# Reshaping a nanobody against tubulin-specific chaperone A

The target is tubulin-specific chaperone A from Eurotiomycetidae.

Target sequence: MAPRSQLEIATSAVQRLVKEEASYRREAEQQKERIKKLEAQDASTDENRDYMLKQERLALEETERIFPSLKQKIEESIAKLNGLLVEEGKKGAESNVEHINAAKEAIANARVAEREIA

Starting nanobody, numbered sequentially along the chain: EVQLVESGGGVVQPGGSLRLSCAASGFTFSEHDMSWVRQAPGKGPEWVSSILVRIDLSMYADSVKGRFTISRDNSKNTLYLQMNSLRPEDTALYYCAKDRSYYSLGGRSSQGTLVTVSS

In silico complex, binder last:
Amino acid sequence: MAPRSQLEIATSAVQRLVKEEASYRREAEQQKERIKKLEAQDASTDENRDYMLKQERLALEETERIFPSLKQKIEESIAKLNGLLVEEGKKGAESNVEHINAAKEAIANARVAEREIA
Amino acid sequence: EVQLVESGGGVVQPGGSLRLSCAASGFTFSEHDMSWVRQAPGKGPEWVSSILVRIDLSMYADSVKGRFTISRDNSKNTLYLQMNSLRPEDTALYYCAKDRSYYSLGGRSSQGTLVTVSS
């Protein structure tokens, strides 16, 4: 097989970031669910429960810190891929339509993921 | 078996520098996130820094931003923490963690390395 082009490499990089965004978002949702469960337990003071709640809140805080940086990385990856799409379009008849279509789809999915971070 | 061995701790004066190392074995080091956590005497564990390999991101607690730098060398299976401009409040036992297990209720799998910042 021929080596992957820069267009293909950049398309895969965008796809990876979108996949990781979904994974981190799911993790944050699971952390929130565990926090709600702990908060709903008996109102009596229980040192282990309070410790577990503190730990889960710290874990959620750490996970949520990822999203601003991840959003910036997605924006940068889209910009790079758009630039490579322009260069591929300049090839005219030599352009690879399948790679162009994959890149466009990756950008569309990445813009959805980017908006969900907001 | 996962093994993490910290080194590089010691006694330094305020404003000094130390470089901590964490030698890792028993897993594919290059594929896992890594973290530094510290525990000061009489306090609970405090997250210091993480390196997230899948998105190439290094993150820091606000208390250490600009002074500490996390890095890794995959050829040596070693995680590093460069600590500059050290303050007395940085005094703690420092240990590394595989993935984001630094919030686990389970026991720590390593002994850590002690950093003391004092005149």
């Amino acid at each position: 097989m021929a080596p992957r082009s820069q267009l293909e490499i950049a398309t895969s990089a965008v796809q990876r970031l979108v996949k990781e965004e979904a994974s981190y978002r799911r993790e944050a949702e699971q952390q929130k669910e565990r926090i709600k469960k702990l908060e709903a337990q008996d109102a009596s003071t229980d040192e282990n429960r309070d410790y577990m709640l503190k730990q889960e809140r710290l874990a959620l805080e750490e996970t949520e810190r990822i999203f601003p940086s991840l959003k910036q990385k997605i924006e940068e990856s889209i910009a790079k891929l758009n630039g490579l799409l322009v260069e591929e379009g300049k090839k005219g008849a030599e352009s690879n339509v399948e790679h162009i279509n994959a890149a466009k789809e990756a950008i569309a999915n990445a813009r959805v993921a980017e908006r969900e971070i907001a | 078996e996962v093994q993490l061995v910290e080194s590089g701790g010691g006694v330094v004066q305020p404003g000094g520098s130390l470089r901590l190392s964490c030698a890792a074995s028993g897993f594919t080091f290059s594929e896992h996130d890594m973290s530094w956590v510290r525990q000061a005497p009489g306090k609970g564990p405090e997250w210091v820094s993480s390196i997230l390999v899948r998105i190439d991101l290094s993150m820091y607690a606000d208390s250490v931003k600009g002074r500490f730098t996390i890095s890794r060398d995959n050829s040596k299976n070693t995680l590093y923490l460069q600590m500059n401009s050290l303050r007395p409040e940085d005094t703690a036992l420092y240990y590394c963690a595989k993935d984001r297990s630094y919030y686990s209720l389970g026991g720590r799998s390593s002994q850590g390395t002690l950093v003391t910042v004092s005149s």

All the structures and outcomes here are computed predictions rather than measurements.

## CDR2 and the target's nonpolar side chains

Once L52G is made, the predicted interaction with the target is severely undermined. In the starting nanobody, Leu52 of the CDR2 loop rests against the target's Ile66, and with glycine there, no reliable bound pose emerges. Losing that hydrophobic contact and loosening the backbone could both contribute. The starting design remains the incumbent, the best so far.

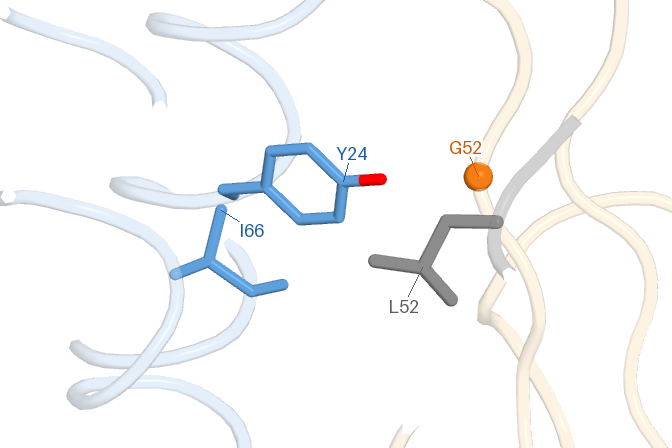
L52G beside target Tyr24 and Ile66, with the old side chain in gray, the new residue in orange and the target's residues in blue. Dashes in these pictures mark polar contacts in a single prediction; the description keeps to bonds found in a majority of the models.

Here's the takeaway for I55V: predicted binding improves. Valine is one carbon smaller than isoleucine, yet it touches the same target residues: Leu17, Glu20, Tyr24 and Leu70. Its backbone also gains a hydrogen bond to target Lys73, and the binder's Asp56 forms a salt bridge with that lysine. The smaller side chain may let the loop settle more snugly, outweighing the loss of a salt bridge between binder Arg100 and target Glu62. This mutant becomes the incumbent.

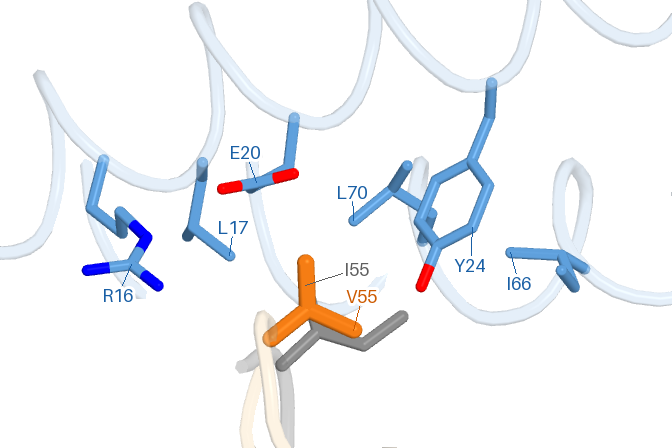
I55V among target Leu17, Glu20, Tyr24 and Leu70.

## CDR3 near target Glu62, CDR2 near target Glu20

The S101G/S104A mutant is predicted to bind worse than the incumbent. In the CDR3 loop, Ser101 hydrogen-bonds to target Glu62 through both its side chain and its backbone, and glycine keeps only the backbone bond. Binder position 104 has no steady contact before or after. The missing hydroxyl at 101 is the visible difference, but this pair alone cannot show which mutation is responsible.

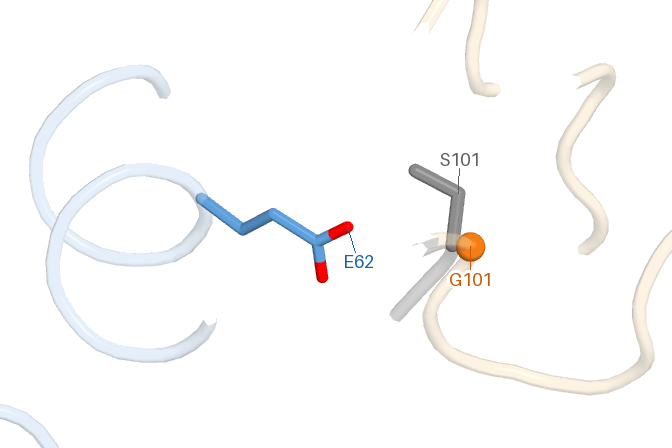
S101G next to target Glu62.

With R100H/Y102A in place, the modelled interaction stays about as strong as the incumbent's. Binder His100 replaces arginine's salt bridge to target Glu27 with a hydrogen bond, keeps the bond to target Thr63, and lies against target Tyr24 and Ile66. Binder Ala102 gives up tyrosine's packing against target Leu58 and Glu62 but bonds to that glutamate through its backbone. New contacts appear elsewhere too, including a hydrogen bond from binder Asp33 to target Tyr24. Gains and losses seem to cancel, and neither mutation is kept.

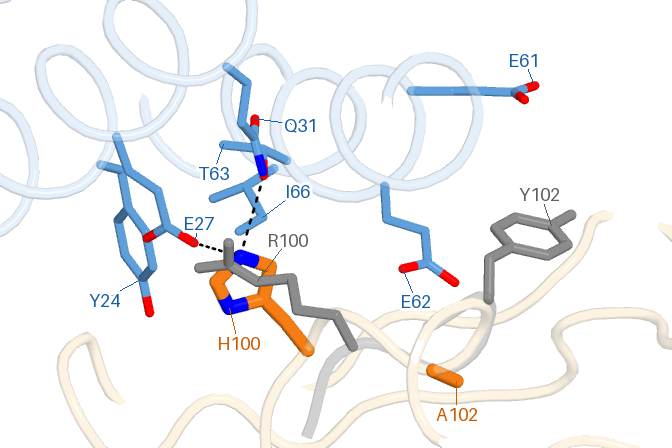
R100H/Y102A with target Tyr24, Glu27, Glu62, Thr63 and Ile66.

The takeaway for V55A/Y103L is that predicted binding deteriorates sharply. The mutant has no dependable pose, so only the old contacts offer clues. Alanine is probably too short to cover the target patch that Val55 occupies, while leucine replaces a binder ring that lay against target Gln55 and Ala59. Either change could contribute.

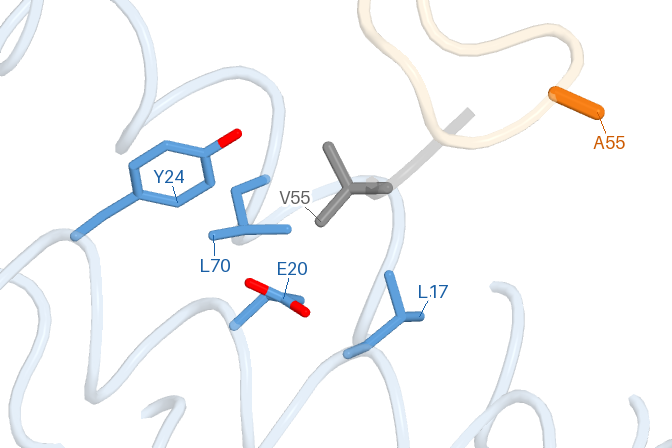
V55A laid onto the incumbent's pose, near target Leu17, Glu20, Tyr24 and Leu70.

On its own, S101G gives a binder predicted to be about as good as the incumbent. Glycine only grazes target Glu62, so serine's hydrogen bonds to it appear dispensable. This suggests that the earlier S101G/S104A setback came from S104A or from the combination, though the contacts do not show how. The incumbent keeps its serine.

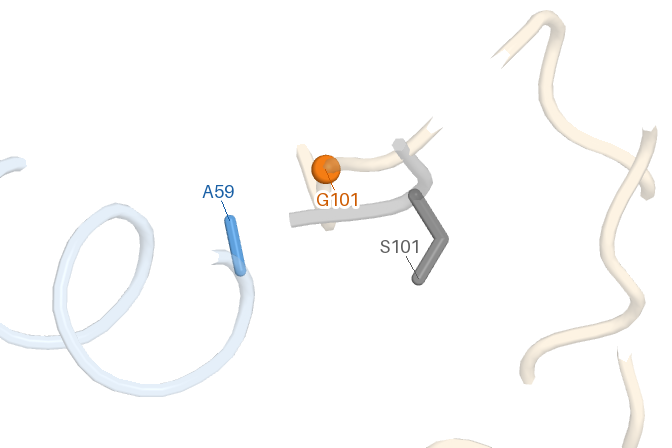
S101G near target Ala59, with the old binder laid onto the new pose.

Once R54E is introduced, the computed interaction is far weaker. Binder Arg54 forms a salt bridge with target Glu20, packs against that residue and target Tyr24, and makes a backbone hydrogen bond to target Arg16. Glutamate would put a negative charge beside the acidic Glu20, and that repulsion is a likely reason why no convincing complex is found.

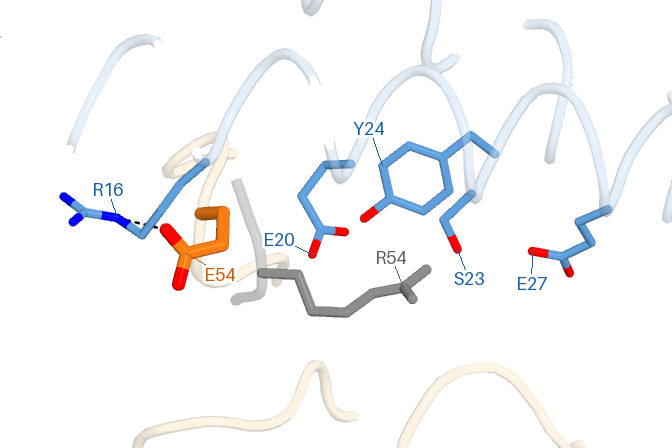
R54E with target Arg16, Glu20, Tyr24 and Glu27.

For S101P/Y103A, the upshot is better predicted binding. Binder Pro101 packs against target Glu62 in place of serine's hydrogen bonds. Binder Ala103 loses tyrosine's contacts with target Gln55 and Ala59 and only brushes Glu62. These contacts do not explain the gain. Proline may stiffen CDR3 in a useful shape, or removing the ring may give the loop room to settle. Both mutations join I55V in the new incumbent.

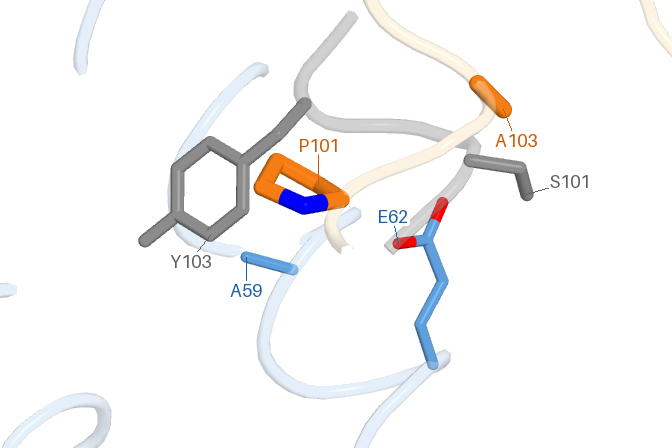
S101P/Y103A beside target Ala59 and Glu62, with the old binder laid onto the new pose.

## Charges and packing across both loops

Against this target, R54H/R100K is expected to be a far worse binder than the incumbent. Binder His54 still touches target Glu20 but loses the salt bridge to it, along with the backbone bond to target Arg16. Binder Lys100 keeps the salt bridge to target Glu27 but drops the hydrogen bond to target Thr63. The binder's Val55 also loses its hold on target Tyr24 and Lys73. Arginine's long reach and broad, hydrogen-bonding tip may matter at either position or both.

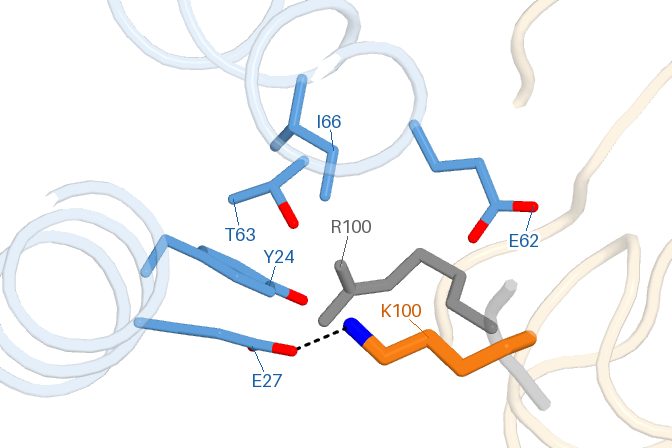
R100K with target Tyr24, Glu27, Thr63 and Ile66.

Making V55N/A103W badly undermines the predicted interaction, leaving no trustworthy pose. Asparagine brings a polar amide to the largely greasy patch formed by target Leu17, Tyr24 and Leu70. Tryptophan adds a great deal of bulk where the binder had a small alanine. Both are plausible problems, and this mutant cannot separate them.

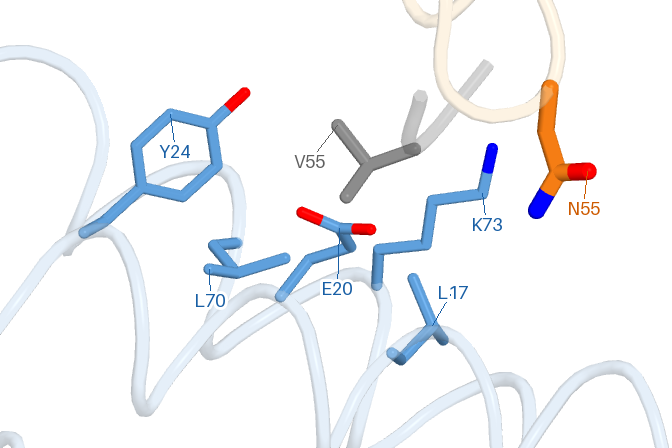
V55N laid onto the incumbent's pose, among target Leu17, Glu20, Tyr24, Leu70 and Lys73.

Here's the result for L52A/Y102R: modelled binding falls steeply, and again the nanobody cannot be placed with confidence. Shortening binder Leu52 presumably sacrifices its contact with target Ile66, echoing L52G. Binder Tyr102 was contributing a backbone hydrogen bond to target Glu62, and what arginine does there is unknown.

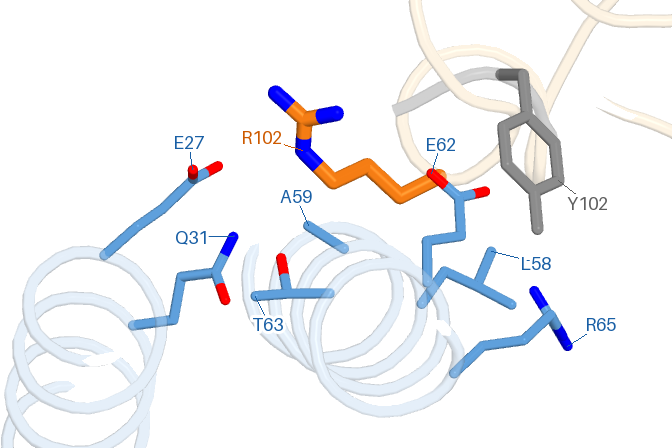
Y102R laid onto the incumbent's pose, near target Leu58, Ala59, Glu62 and Arg65.

## CDR3 along the target helix from Gln55 to Glu62

The E31D/S58E/Y102I/S104R mutant is predicted to bind better than the incumbent. Binder Ile102 keeps the backbone bond to target Glu62 and adds packing against it, while neighboring Ala103 gains a backbone hydrogen bond to target Gln55. Binder positions 31 and 58 make no lasting contact before or after. The new Arg104 sits near the target's Arg34, a pairing of like charges that would normally be unfavorable. A better-seated CDR3 could explain the gain, but no single mutation can take the credit. All four carry forward.

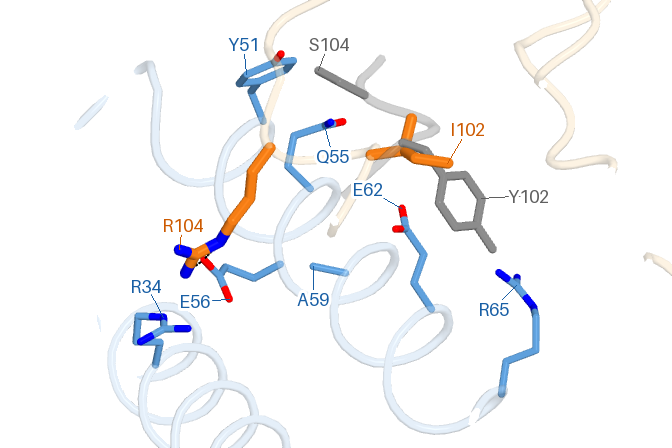
Y102I/S104R with target Arg34, Gln55, Ala59 and Glu62.

Once I102F/R104A is made, the predicted interaction weakens. Binder Phe102 retains the contacts with target Glu62 and also reaches target Leu58, and Ala104 removes the positive charge near target Arg34. Both look helpful, yet binder Ala103 loses its backbone bond to target Gln55. How the loop lies may count for more than these local gains.

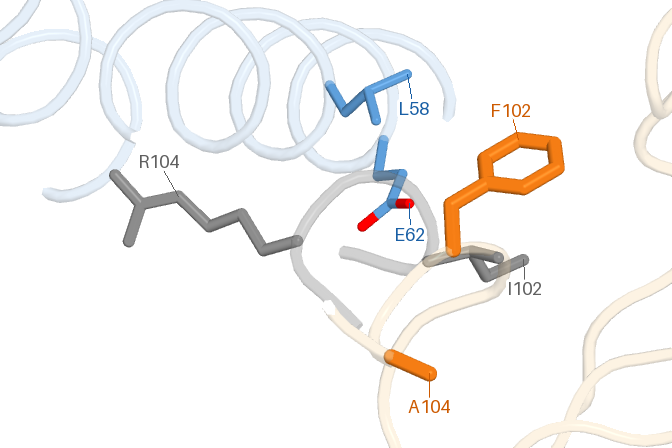
I102F/R104A near target Leu58 and Glu62, with the old binder laid onto the new pose.

The takeaway for P101N is a large drop in predicted binding. In the incumbent, Pro101 now rests on target Ala59, whereas asparagine only skims target Glu62. Backbone hydrogen bonds vanish in both loops, from binder Ala103 to target Glu62 and from binder Arg54 to target Arg16. This single mutation shows that proline matters in this design, probably because its ring both packs and restrains the backbone.

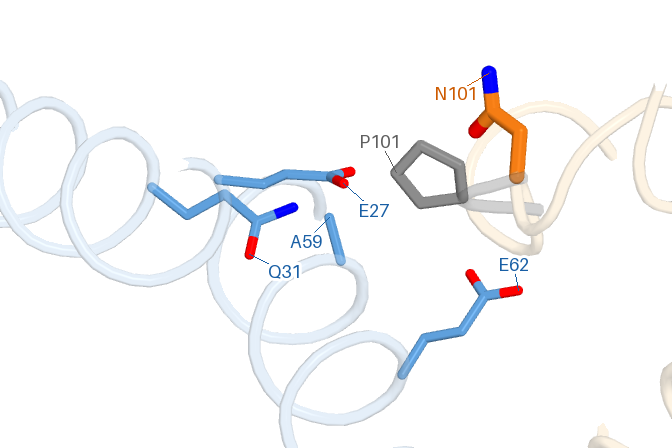
P101N with target Glu27, Gln31, Ala59 and Glu62.

## CDR2 beside target Ser69

Compared with the incumbent, L57F is a far worse binder in the prediction. Binder Leu57 lies against target Ser69, and phenylalanine extends that contact to target Leu70 and Lys73. However, binder Asp56 loses its salt bridge to Lys73, and binder Ala103 loses its backbone bond to target Gln55. The larger ring seems to gain its contacts by disturbing more valuable ones.

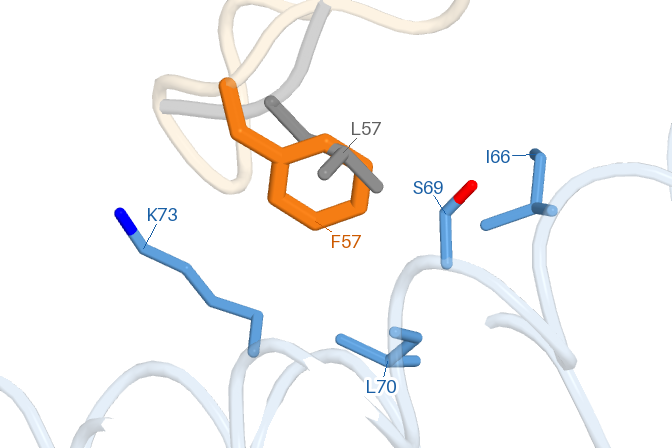
L57F beside target Ile66, Ser69, Leu70 and Lys73.

With L57T, the modelled interaction is also greatly weakened. The shorter, more polar threonine hardly reaches target Ser69 and Lys73. Over in CDR3, Pro101 leaves target Ala59 while Leu105 picks up target Gln55, hinting that the nanobody shifts. With a larger and a smaller replacement both faring poorly, position 57 appears to favor leucine's size and shape.

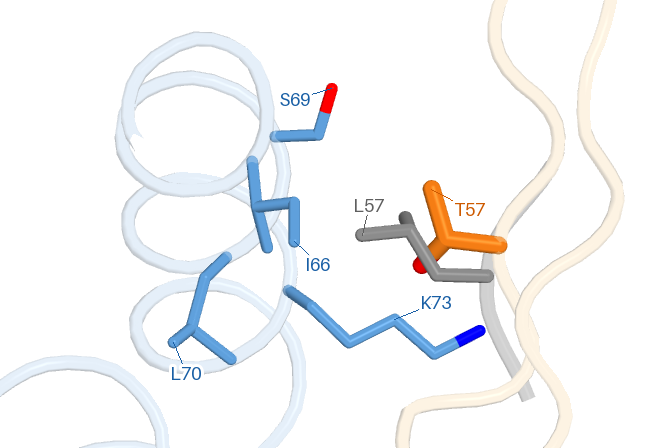
L57T beside target Ile66, Ser69, Leu70 and Lys73.

## Both loops on the target's helical face

For P101G/I102Y/A103Y/R104A, predicted binding deteriorates heavily. Binder Gly101 trades proline's packing against target Ala59 for a backbone bond to target Glu62. Binder Tyr102 spreads over target Gln55, Ala59 and Glu62, and Tyr103 touches target Leu58, but both positions lose their backbone hydrogen bonds. Binder Ala104 has no steady contact. A more flexible loop with bulkier side chains may be unable to lie as close to the helix.

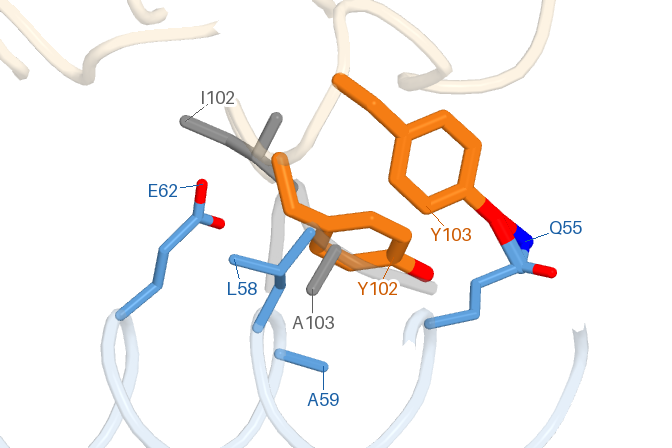
I102Y/A103Y with target Gln55, Leu58, Ala59 and Glu62, the old binder laid onto the new pose.

The L52F/R54G mutant is expected to bind far worse than the incumbent, and it yields no reliable complex. Glycine removes the arginine side chain that lay against target Glu20, while phenylalanine may be too large for leucine's place beside target Ile66. Their separate effects are unresolved, although both positions have already proved sensitive alone.

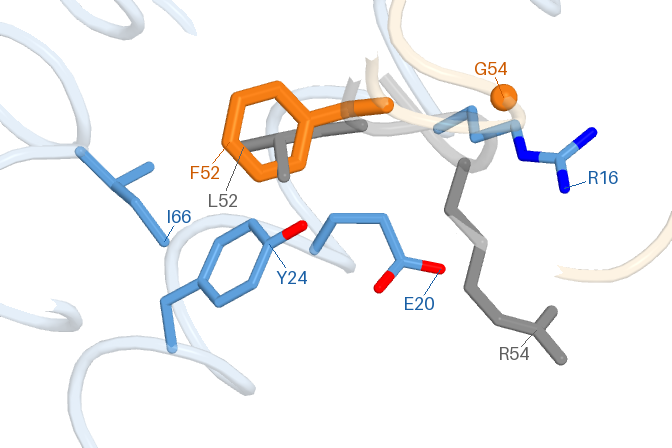
L52F/R54G laid onto the incumbent's pose, near target Arg16, Glu20, Tyr24 and Ile66.

Once L57Q/R100L is made, the computed interaction is severely undermined, with no clear bound arrangement. Glutamine puts a polar group where the binder's leucine met target Ser69. Leucine at binder position 100 can supply neither arginine's salt bridge to target Glu27 nor its hydrogen bond to target Thr63. Either mismatch could account for the loss.

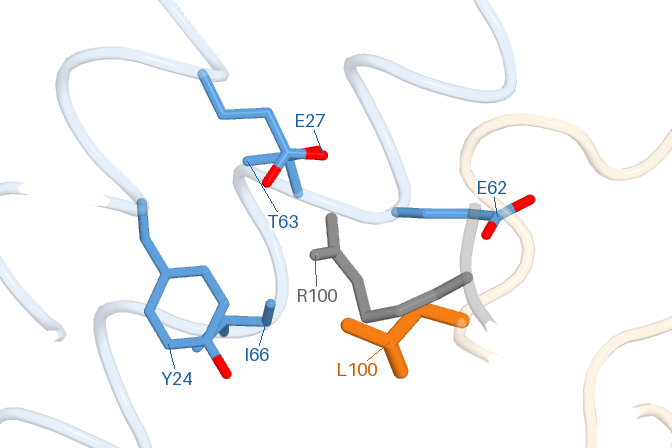
R100L laid onto the incumbent's pose, near target Tyr24, Glu27, Thr63 and Ile66.

## The whole interface

The best design overall carries E31D/I55V/S58E/S101P/Y102I/Y103A/S104R. It is predicted to bind far better than the starting nanobody, and its interface is modelled with confidence.

Final sequence: EVQLVESGGGVVQPGGSLRLSCAASGFTFSDHDMSWVRQAPGKGPEWVSSILVRVDLEMYADSVKGRFTISRDNSKNTLYLQMNSLRPEDTALYYCAKDRPIARLGGRSSQGTLVTVSS

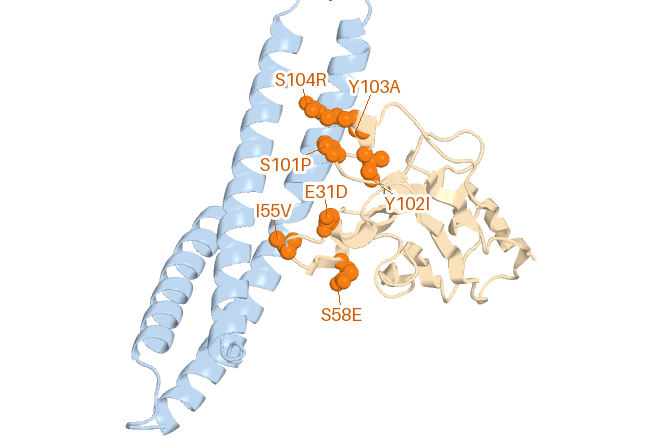
The final complex, with the target in pale blue, the binder in pale orange and the side chains that differ from the start as orange spheres.

In CDR2, the predictions favor closely sized aliphatic side chains: Leu52 on target Ile66, Leu57 on target Ser69, and Val55 on the patch made by target Leu17, Glu20, Tyr24 and Leu70. Complementary charges flank the valine, with binder Arg54 beside target Glu20 and binder Asp56 paired with target Lys73. The binder's Trp47 and Met59 add packing around target Arg65, though neither is tested by mutation.

In CDR3, they favor a residue at position 100 that can bond to both target Glu27 and Thr63, as arginine does and as histidine does in one double mutant. After it, Pro101, Ile102 and a small Ala103 lay the loop along the helix, with backbone hydrogen bonds to target Gln55 and Glu62. The individual value of binder Asp31, Glu58 and Arg104 is unresolved.

The predictions argue most directly against stripping away the binder's Leu52 side chain, reversing the charge at 54, resizing Leu57 or exchanging Pro101 for asparagine. Combined mutants also cast doubt on a tiny or polar residue at 55 and on returning bulky rings to 102 and 103. On this target, extra side-chain contact tends to be a poor trade when it costs the salt bridges and backbone hydrogen bonds that appear to seat the loops.